The target is the DH domain of human Ephexin-1.

Target sequence: KLQEAMFELVTSEASYYKSLNLLVSHFMENERIRKILHPSEAHILFSNVLDVLAVSERFLLELEHRMEENIVISDVCDIVYRYAADHFSVYITYVSNQTYQERTYKQLLQEKAAFRELIAQLELDPKCRGLPFSSFLILPFQRITRLKLLVQNILKRVEERSERECTALDAHKELEMVVKACNEG

Starting minibinder sequence: GEIERYRRLFKRVLRELMDIMADAEDAAQAGGSDDDYDDFERRLAETERFVEGIIERYRGSPELRPVYRTARQFLNLIRDFQRIVARFFRAR

All structures and binding effects described here are computed predictions, not measurements.

The first variant combines E25K and R83N. In the starting binder, E25 lies against target S12 and S15 and forms a salt bridge with R146, while binder R83 pairs with target E4. The variant's engagement with the target likely fades. It has no reliable modelled placement, plausibly because two salt bridges are gone and the lysine would face a positive charge.

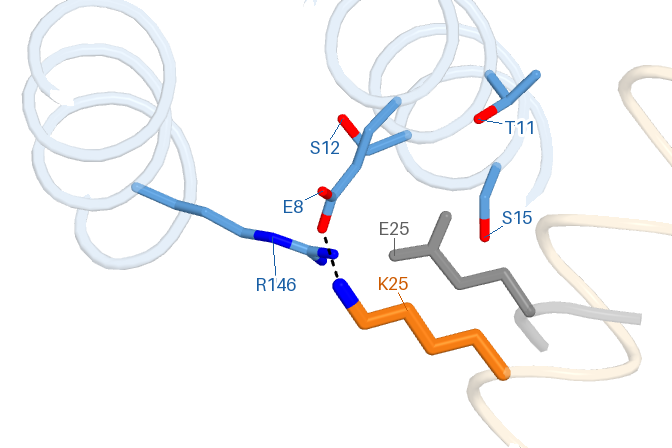
E25K is shown with the old side chain in gray, the new one in orange, and target residues including S12, S15 and R146 in blue. Dashes in these pictures mark polar contacts in a single prediction; the discussion ignores those that don't recur across predictions.

E25Y replaces the same glutamate, together with F74R at a ring that rests on target I71. Scoring this pair suggests poorer binding. The bound arrangement is uncertain, but either losing the R146 bridge or setting a charge against I71 could be responsible.

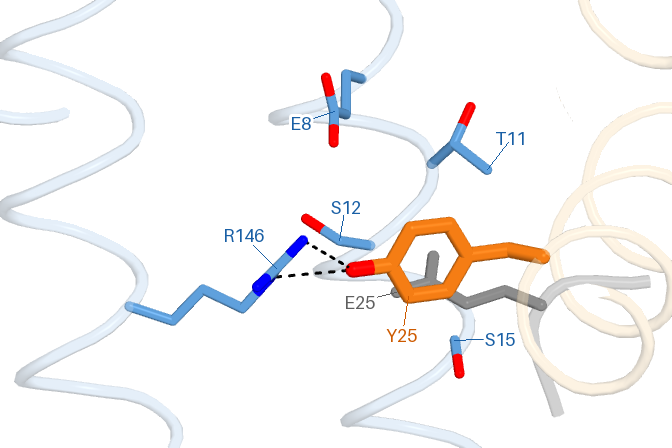
E25Y is shown near target S12, S15 and R146.

Q73I changes a helix 3 glutamine that touches the target loop at I71 and V72. Once it is in the sequence, affinity is expected to be lower. No dependable pose emerges to explain why a hydrophobic residue does poorly beside two hydrophobic neighbours.

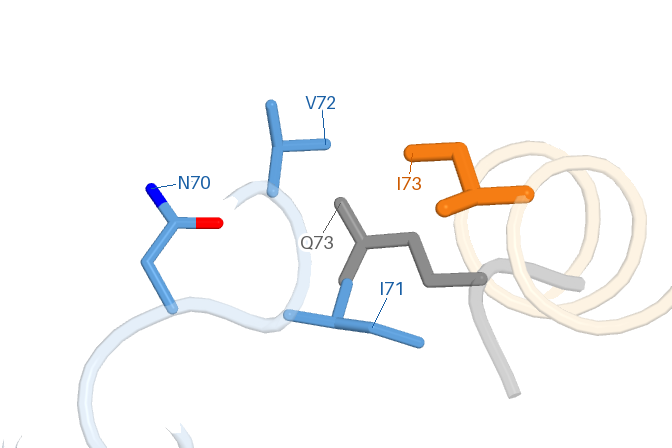
Q73I is shown beside target N70, I71 and V72.

E25Q, D26Y and A30Q all fall on helix 1, where E25 pairs with target R146, D26 bonds to target S15 and K18, and A30 touches target R129. Due to these replacements, the predicted interaction is slightly reinforced, and this variant becomes the parent sequence. Q25 stays against S12 and S15 without the salt bridge. Y26 lies on R129 and hydrogen bonds to the target backbone at K127 and C128, Q30 extends to target L131, and binder D36 pairs with R129. A broader hold on this loop may just outweigh the lost charge pairs.

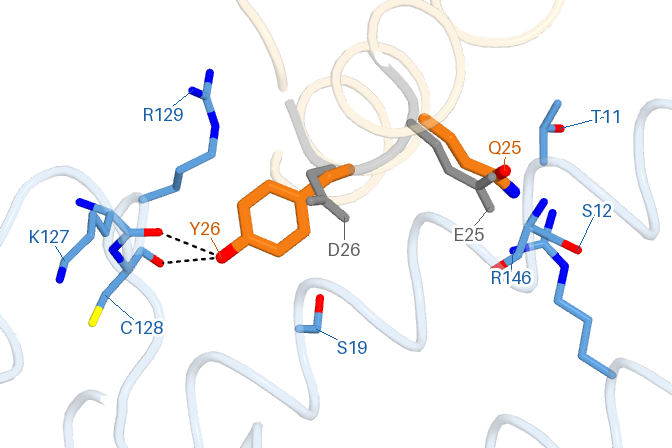
D26Y and E25Q are shown with target S12, K127, C128, R129 and R146.

Next come A22L and I84R. Binder A22 sits against target A14 and S15, whereas I84 only grazes target E4. Engagement likely fades sharply, and the binder cannot be placed with confidence. Leucine may be too large where alanine meets the target helix, though the arginine could also contribute.

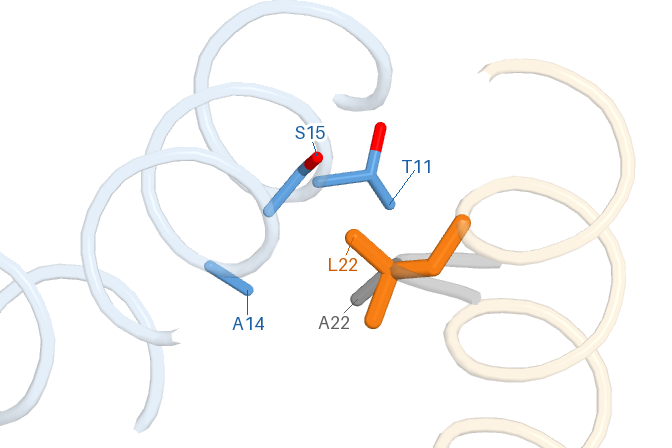
A22L is shown against target T11, A14 and S15.

Q25K, Y26M and Q30A alter the glutamine on target S12 and S15 and the two residues holding the R129 loop. Scoring the trio suggests poorer binding. M26 touches target R129, L131 and F136, and A30 keeps the loop contacts, but K25 sits near target R146. Binder L14 and M18 also lose target E68 and M67, respectively. Repulsion between K25 and R146 is a reasonable suspect, although this variant does not isolate it.

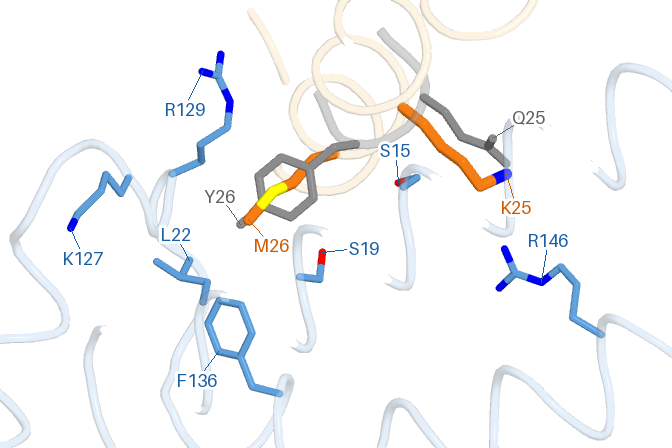
Y26M and Q25K are shown with target S15, R129, F136 and R146.

D19W and D36H remove two binder acids: D19 brushes target K18, and D36, on helix 2, pairs with target R129. With both in the sequence, predicted affinity is lower. The geometry is unresolved, but taking negative charge away from these basic residues may be the cost.

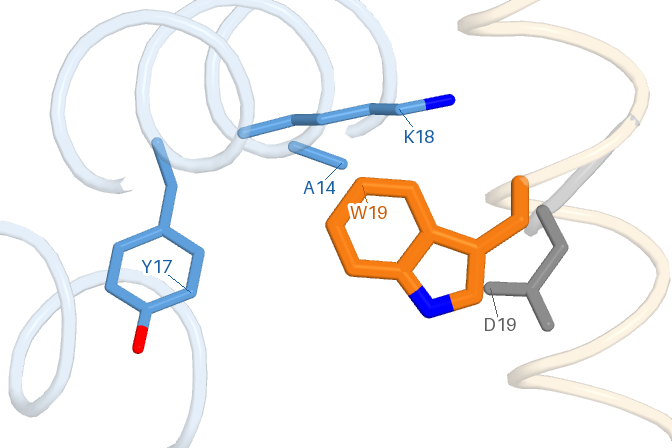
D19W is shown near target A14, Y17 and K18.

A22V enlarges the alanine on target A14 and S15, while Q25E and Y26D restore the starting acids at positions now touching target S12, S15 and the R129 loop. The modelled interaction is essentially undisturbed, and the parent sequence stays. V22 keeps the alanine's contacts, E25 regains R146, and D26 pairs with K18 and R129, while binder D36 loses R129. Charge pairing and the tyrosine's loop contacts may be roughly equivalent here.

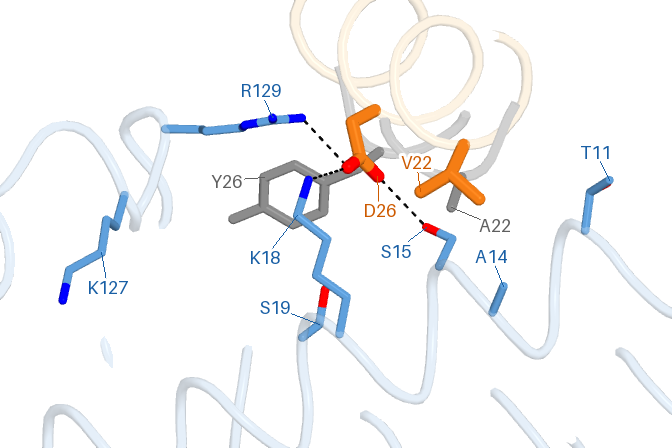
Y26D and A22V are shown with target A14, S15, K18 and R129.

R83K replaces the arginine that pairs with target E4. This variant's engagement with the target likely weakens, and no trustworthy pose is found. Since lysine keeps the charge, arginine's reach or flat guanidinium group may be what matters.

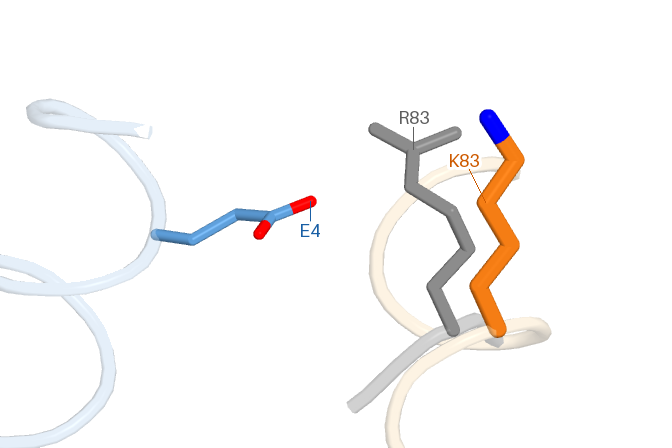
R83K is shown beside target E4.

I84L and F88W lie near the end of helix 3, where I84 scarcely reaches target E4 and F88 has no consistent partner. Scoring them suggests better binding, and both join the parent sequence. L84 makes only glancing contact with target E4 and F7, while W88 rests on target E8 and hydrogen bonds to it. The indole offers a donor that phenylalanine lacks, which could explain the gain, though the leucine may share the credit.

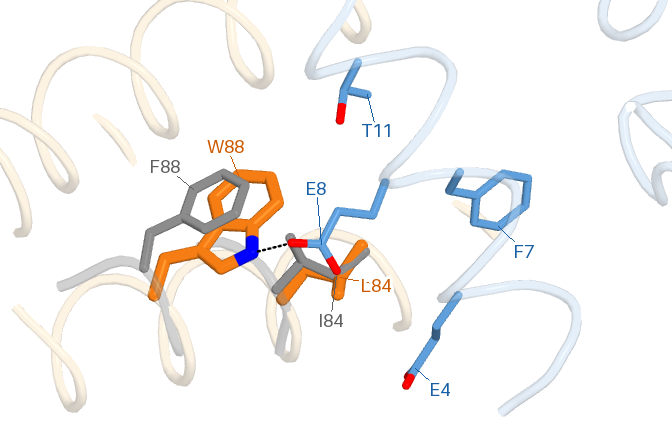
I84L and F88W are shown with target E4, F7, E8 and T11.

R15N and F74I change the binder arginine that bridges target E64 and E68 and the ring on target I71. Once they are in, affinity is expected to be much lower. The complex is poorly defined, but asparagine cannot form those salt bridges, and isoleucine may cover I71 less well.

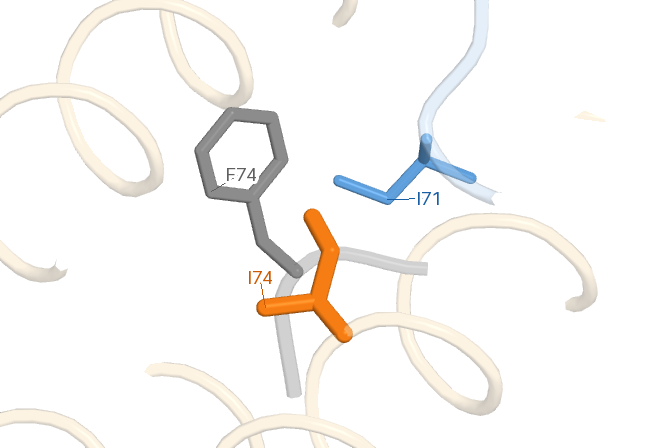
F74I is shown next to target I71.

F74V and L77I affect neighbours on helix 3, both touching target I71, with L77 also on target F7. Due to this pair, the predicted interaction is severely undermined, leaving no reliable pose. Both new residues are hydrophobic, so shape is the likelier problem; beta-branched side chains also tend to suit helices less well.

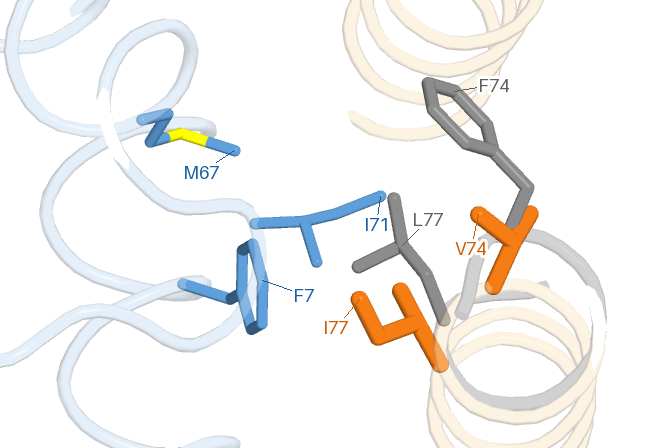
L77I and F74V are shown with target F7, M67 and I71.

M21K replaces the methionine on target T11, and Y26S the tyrosine now contacting target R129, L131 and the C128 backbone. Engagement likely falls steeply. With no credible placement to inspect, a partly buried lysine and the lost loop contacts are both possible causes.

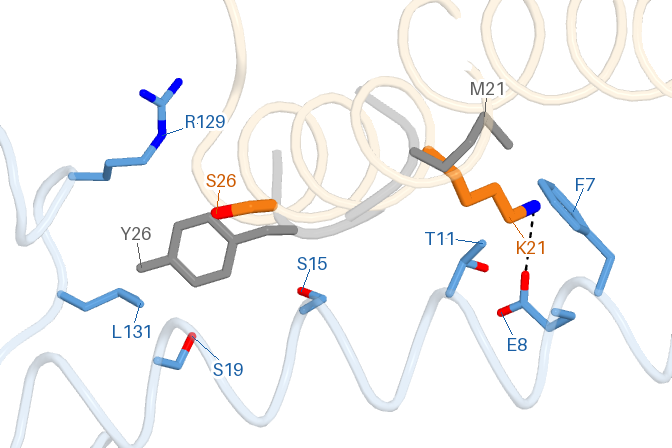
Y26S and M21K are shown with target T11, S15, R129 and L131.

A22L now comes with A27E. Binder A22 nestles against target A14, S15 and K18, its backbone hydrogen bonding to S15, while A27 skims target R129. Scoring these replacements suggests far poorer binding, with no settled pose. Two large losses sharing A22L point toward crowding at position 22, although neither variant tests it alone.

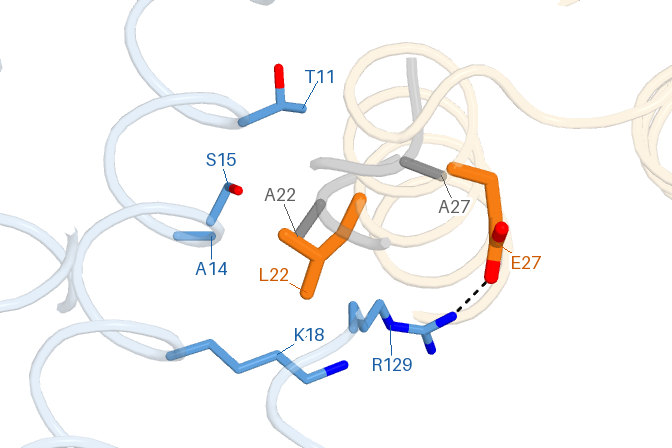
A22L and A27E are shown with target A14, S15, K18 and R129.

Y26M and Q30A replace the tyrosine on the target's R129 loop and the glutamine on target L131. Once they are in the sequence, predicted affinity is much higher, and both are carried forward. M26 lies on target S15 and K18, A30 touches R129 and L131, and binder A27 settles onto R129. Binder Q25 gains a hydrogen bond to target R146, though the D36 salt bridge is lost. Slimmer side chains may let helix 1 seat more snugly. The contrast with the earlier variant that included Q25K casts further suspicion on that lysine, although the parent sequence has since gained L84 and W88.

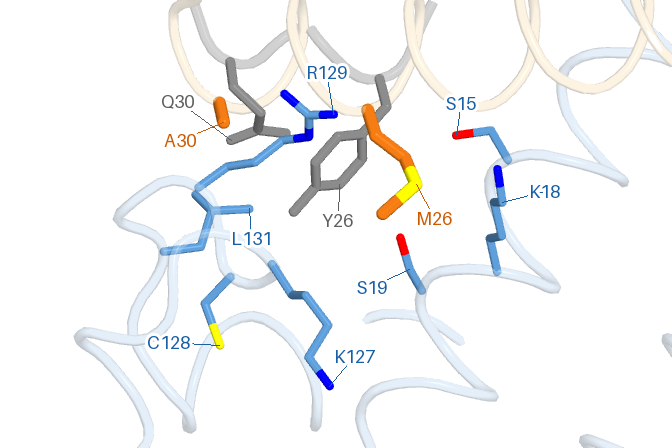
Y26M and Q30A are shown with target S15, K18, R129 and L131.

A22V, F74L and R87E change the alanine on target A14 and S15, the ring on target I71, and an arginine bridging target E4 and E8. Due to these replacements, the modelled interaction is greatly weakened. V22 trades A14 for target T11, L74 hardly reaches I71, and E87 brings a negative charge close to E4. Since valine was tolerated in an earlier combination, the charge reversal and the missing ring are the likelier causes.

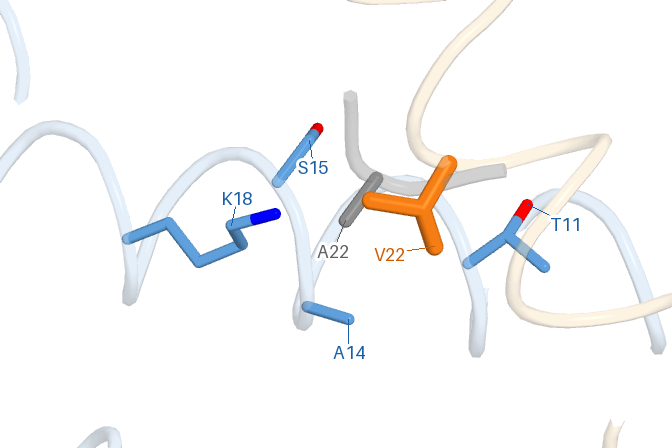
A22V is shown against target T11, A14, S15 and K18.

L77A shortens the leucine that touches target F7 and I71. The variant's engagement with the target likely intensifies, and it becomes the parent sequence. A77 still reaches both residues, and binder D80 gains contact with target E4, while binder Q25, Q73 and F81 lose R146, I71 and T11, respectively. The contacts do not readily explain the gain; a methyl group may simply fit this tight spot more comfortably.

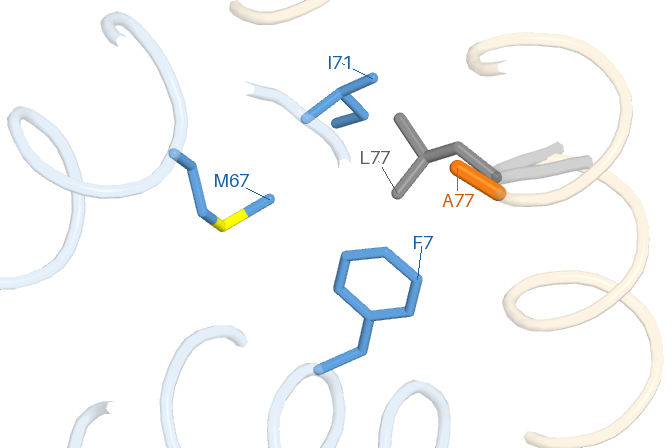
L77A is shown with target F7, M67 and I71.

D23E lengthens the acid paired with target K18. Scoring it suggests essentially unchanged binding, so the parent sequence stays. E23 bridges both K18 and target R129, and binder Q25 adds hydrogen bonds to target S15 and R146. These polar gains may be offset by the cost of desolvating and ordering the side chains.

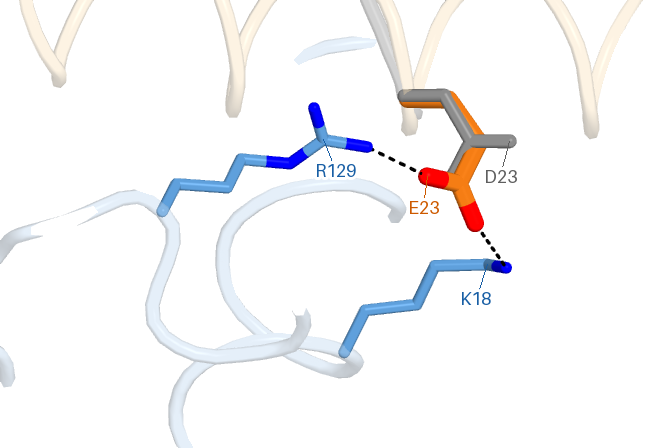
D23E is shown with target K18 and R129.

R83Y puts an aromatic ring in place of the arginine paired with target E4. With it in the sequence, affinity is expected to be about the same, and R83 is kept. Y83 lies against E4 and binder D80 pairs with target K1, while binder L84 and R87 lose their E4 contacts. Taken with R83K, this suggests that a large, flat group matters more here than charge alone.

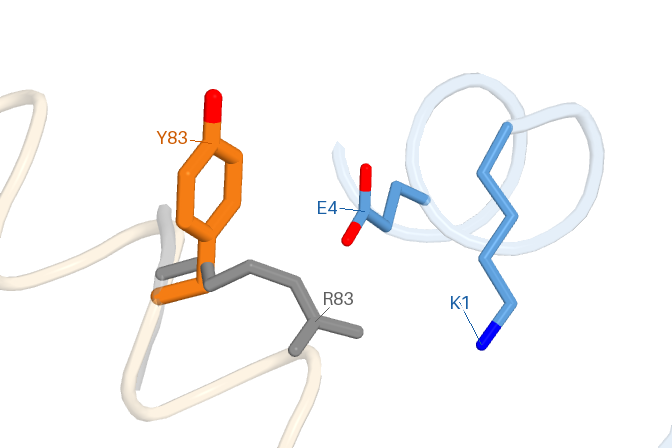
R83Y is shown beside target K1 and E4.

The best design carries E25Q, D26M, L77A, I84L and F88W, with position 30 back at its original alanine. It is predicted to bind far better than the start, and its interface is modelled with confidence.

Final sequence: GEIERYRRLFKRVLRELMDIMADAQMAAQAGGSDDDYDDFERRLAETERFVEGIIERYRGSPELRPVYRTARQFLNAIRDFQRLVARWFRAR

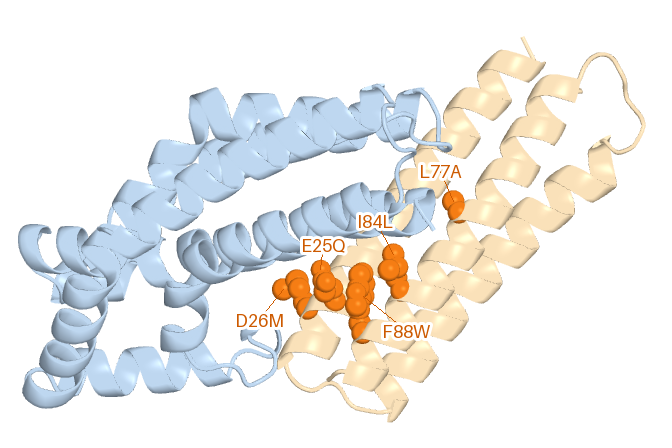
The final complex is shown with the target in pale blue, the binder in pale orange, and side chains that differ from the start as orange spheres.

Against this target, the predictions favor a close fit along two binder helices. On helix 1, hydrophobic L14, M18 and M21 cover target M67, V10 and T11, a small A22 meets A14 and S15, and either acid at 23 pairs with K18. Glutamine or glutamate suits position 25 near target R146, and M26 together with A30 does best across S15, K18 and the R129 loop.

On helix 3, they favor Q73 and F74 against target V72 and I71, alanine at 77, and F81 on target F7. The acidic patch of target E4 and E8 is best met by arginine or tyrosine at 83, arginine at 87, and L84 together with W88.

The predictions argue directly against isoleucine at 73 and lysine at 83. From combined replacements, and so less certainly, they also disfavor leucine at 22, lysine at 21 or 25, an acid at 87, and giving up R15 or the ring at 74.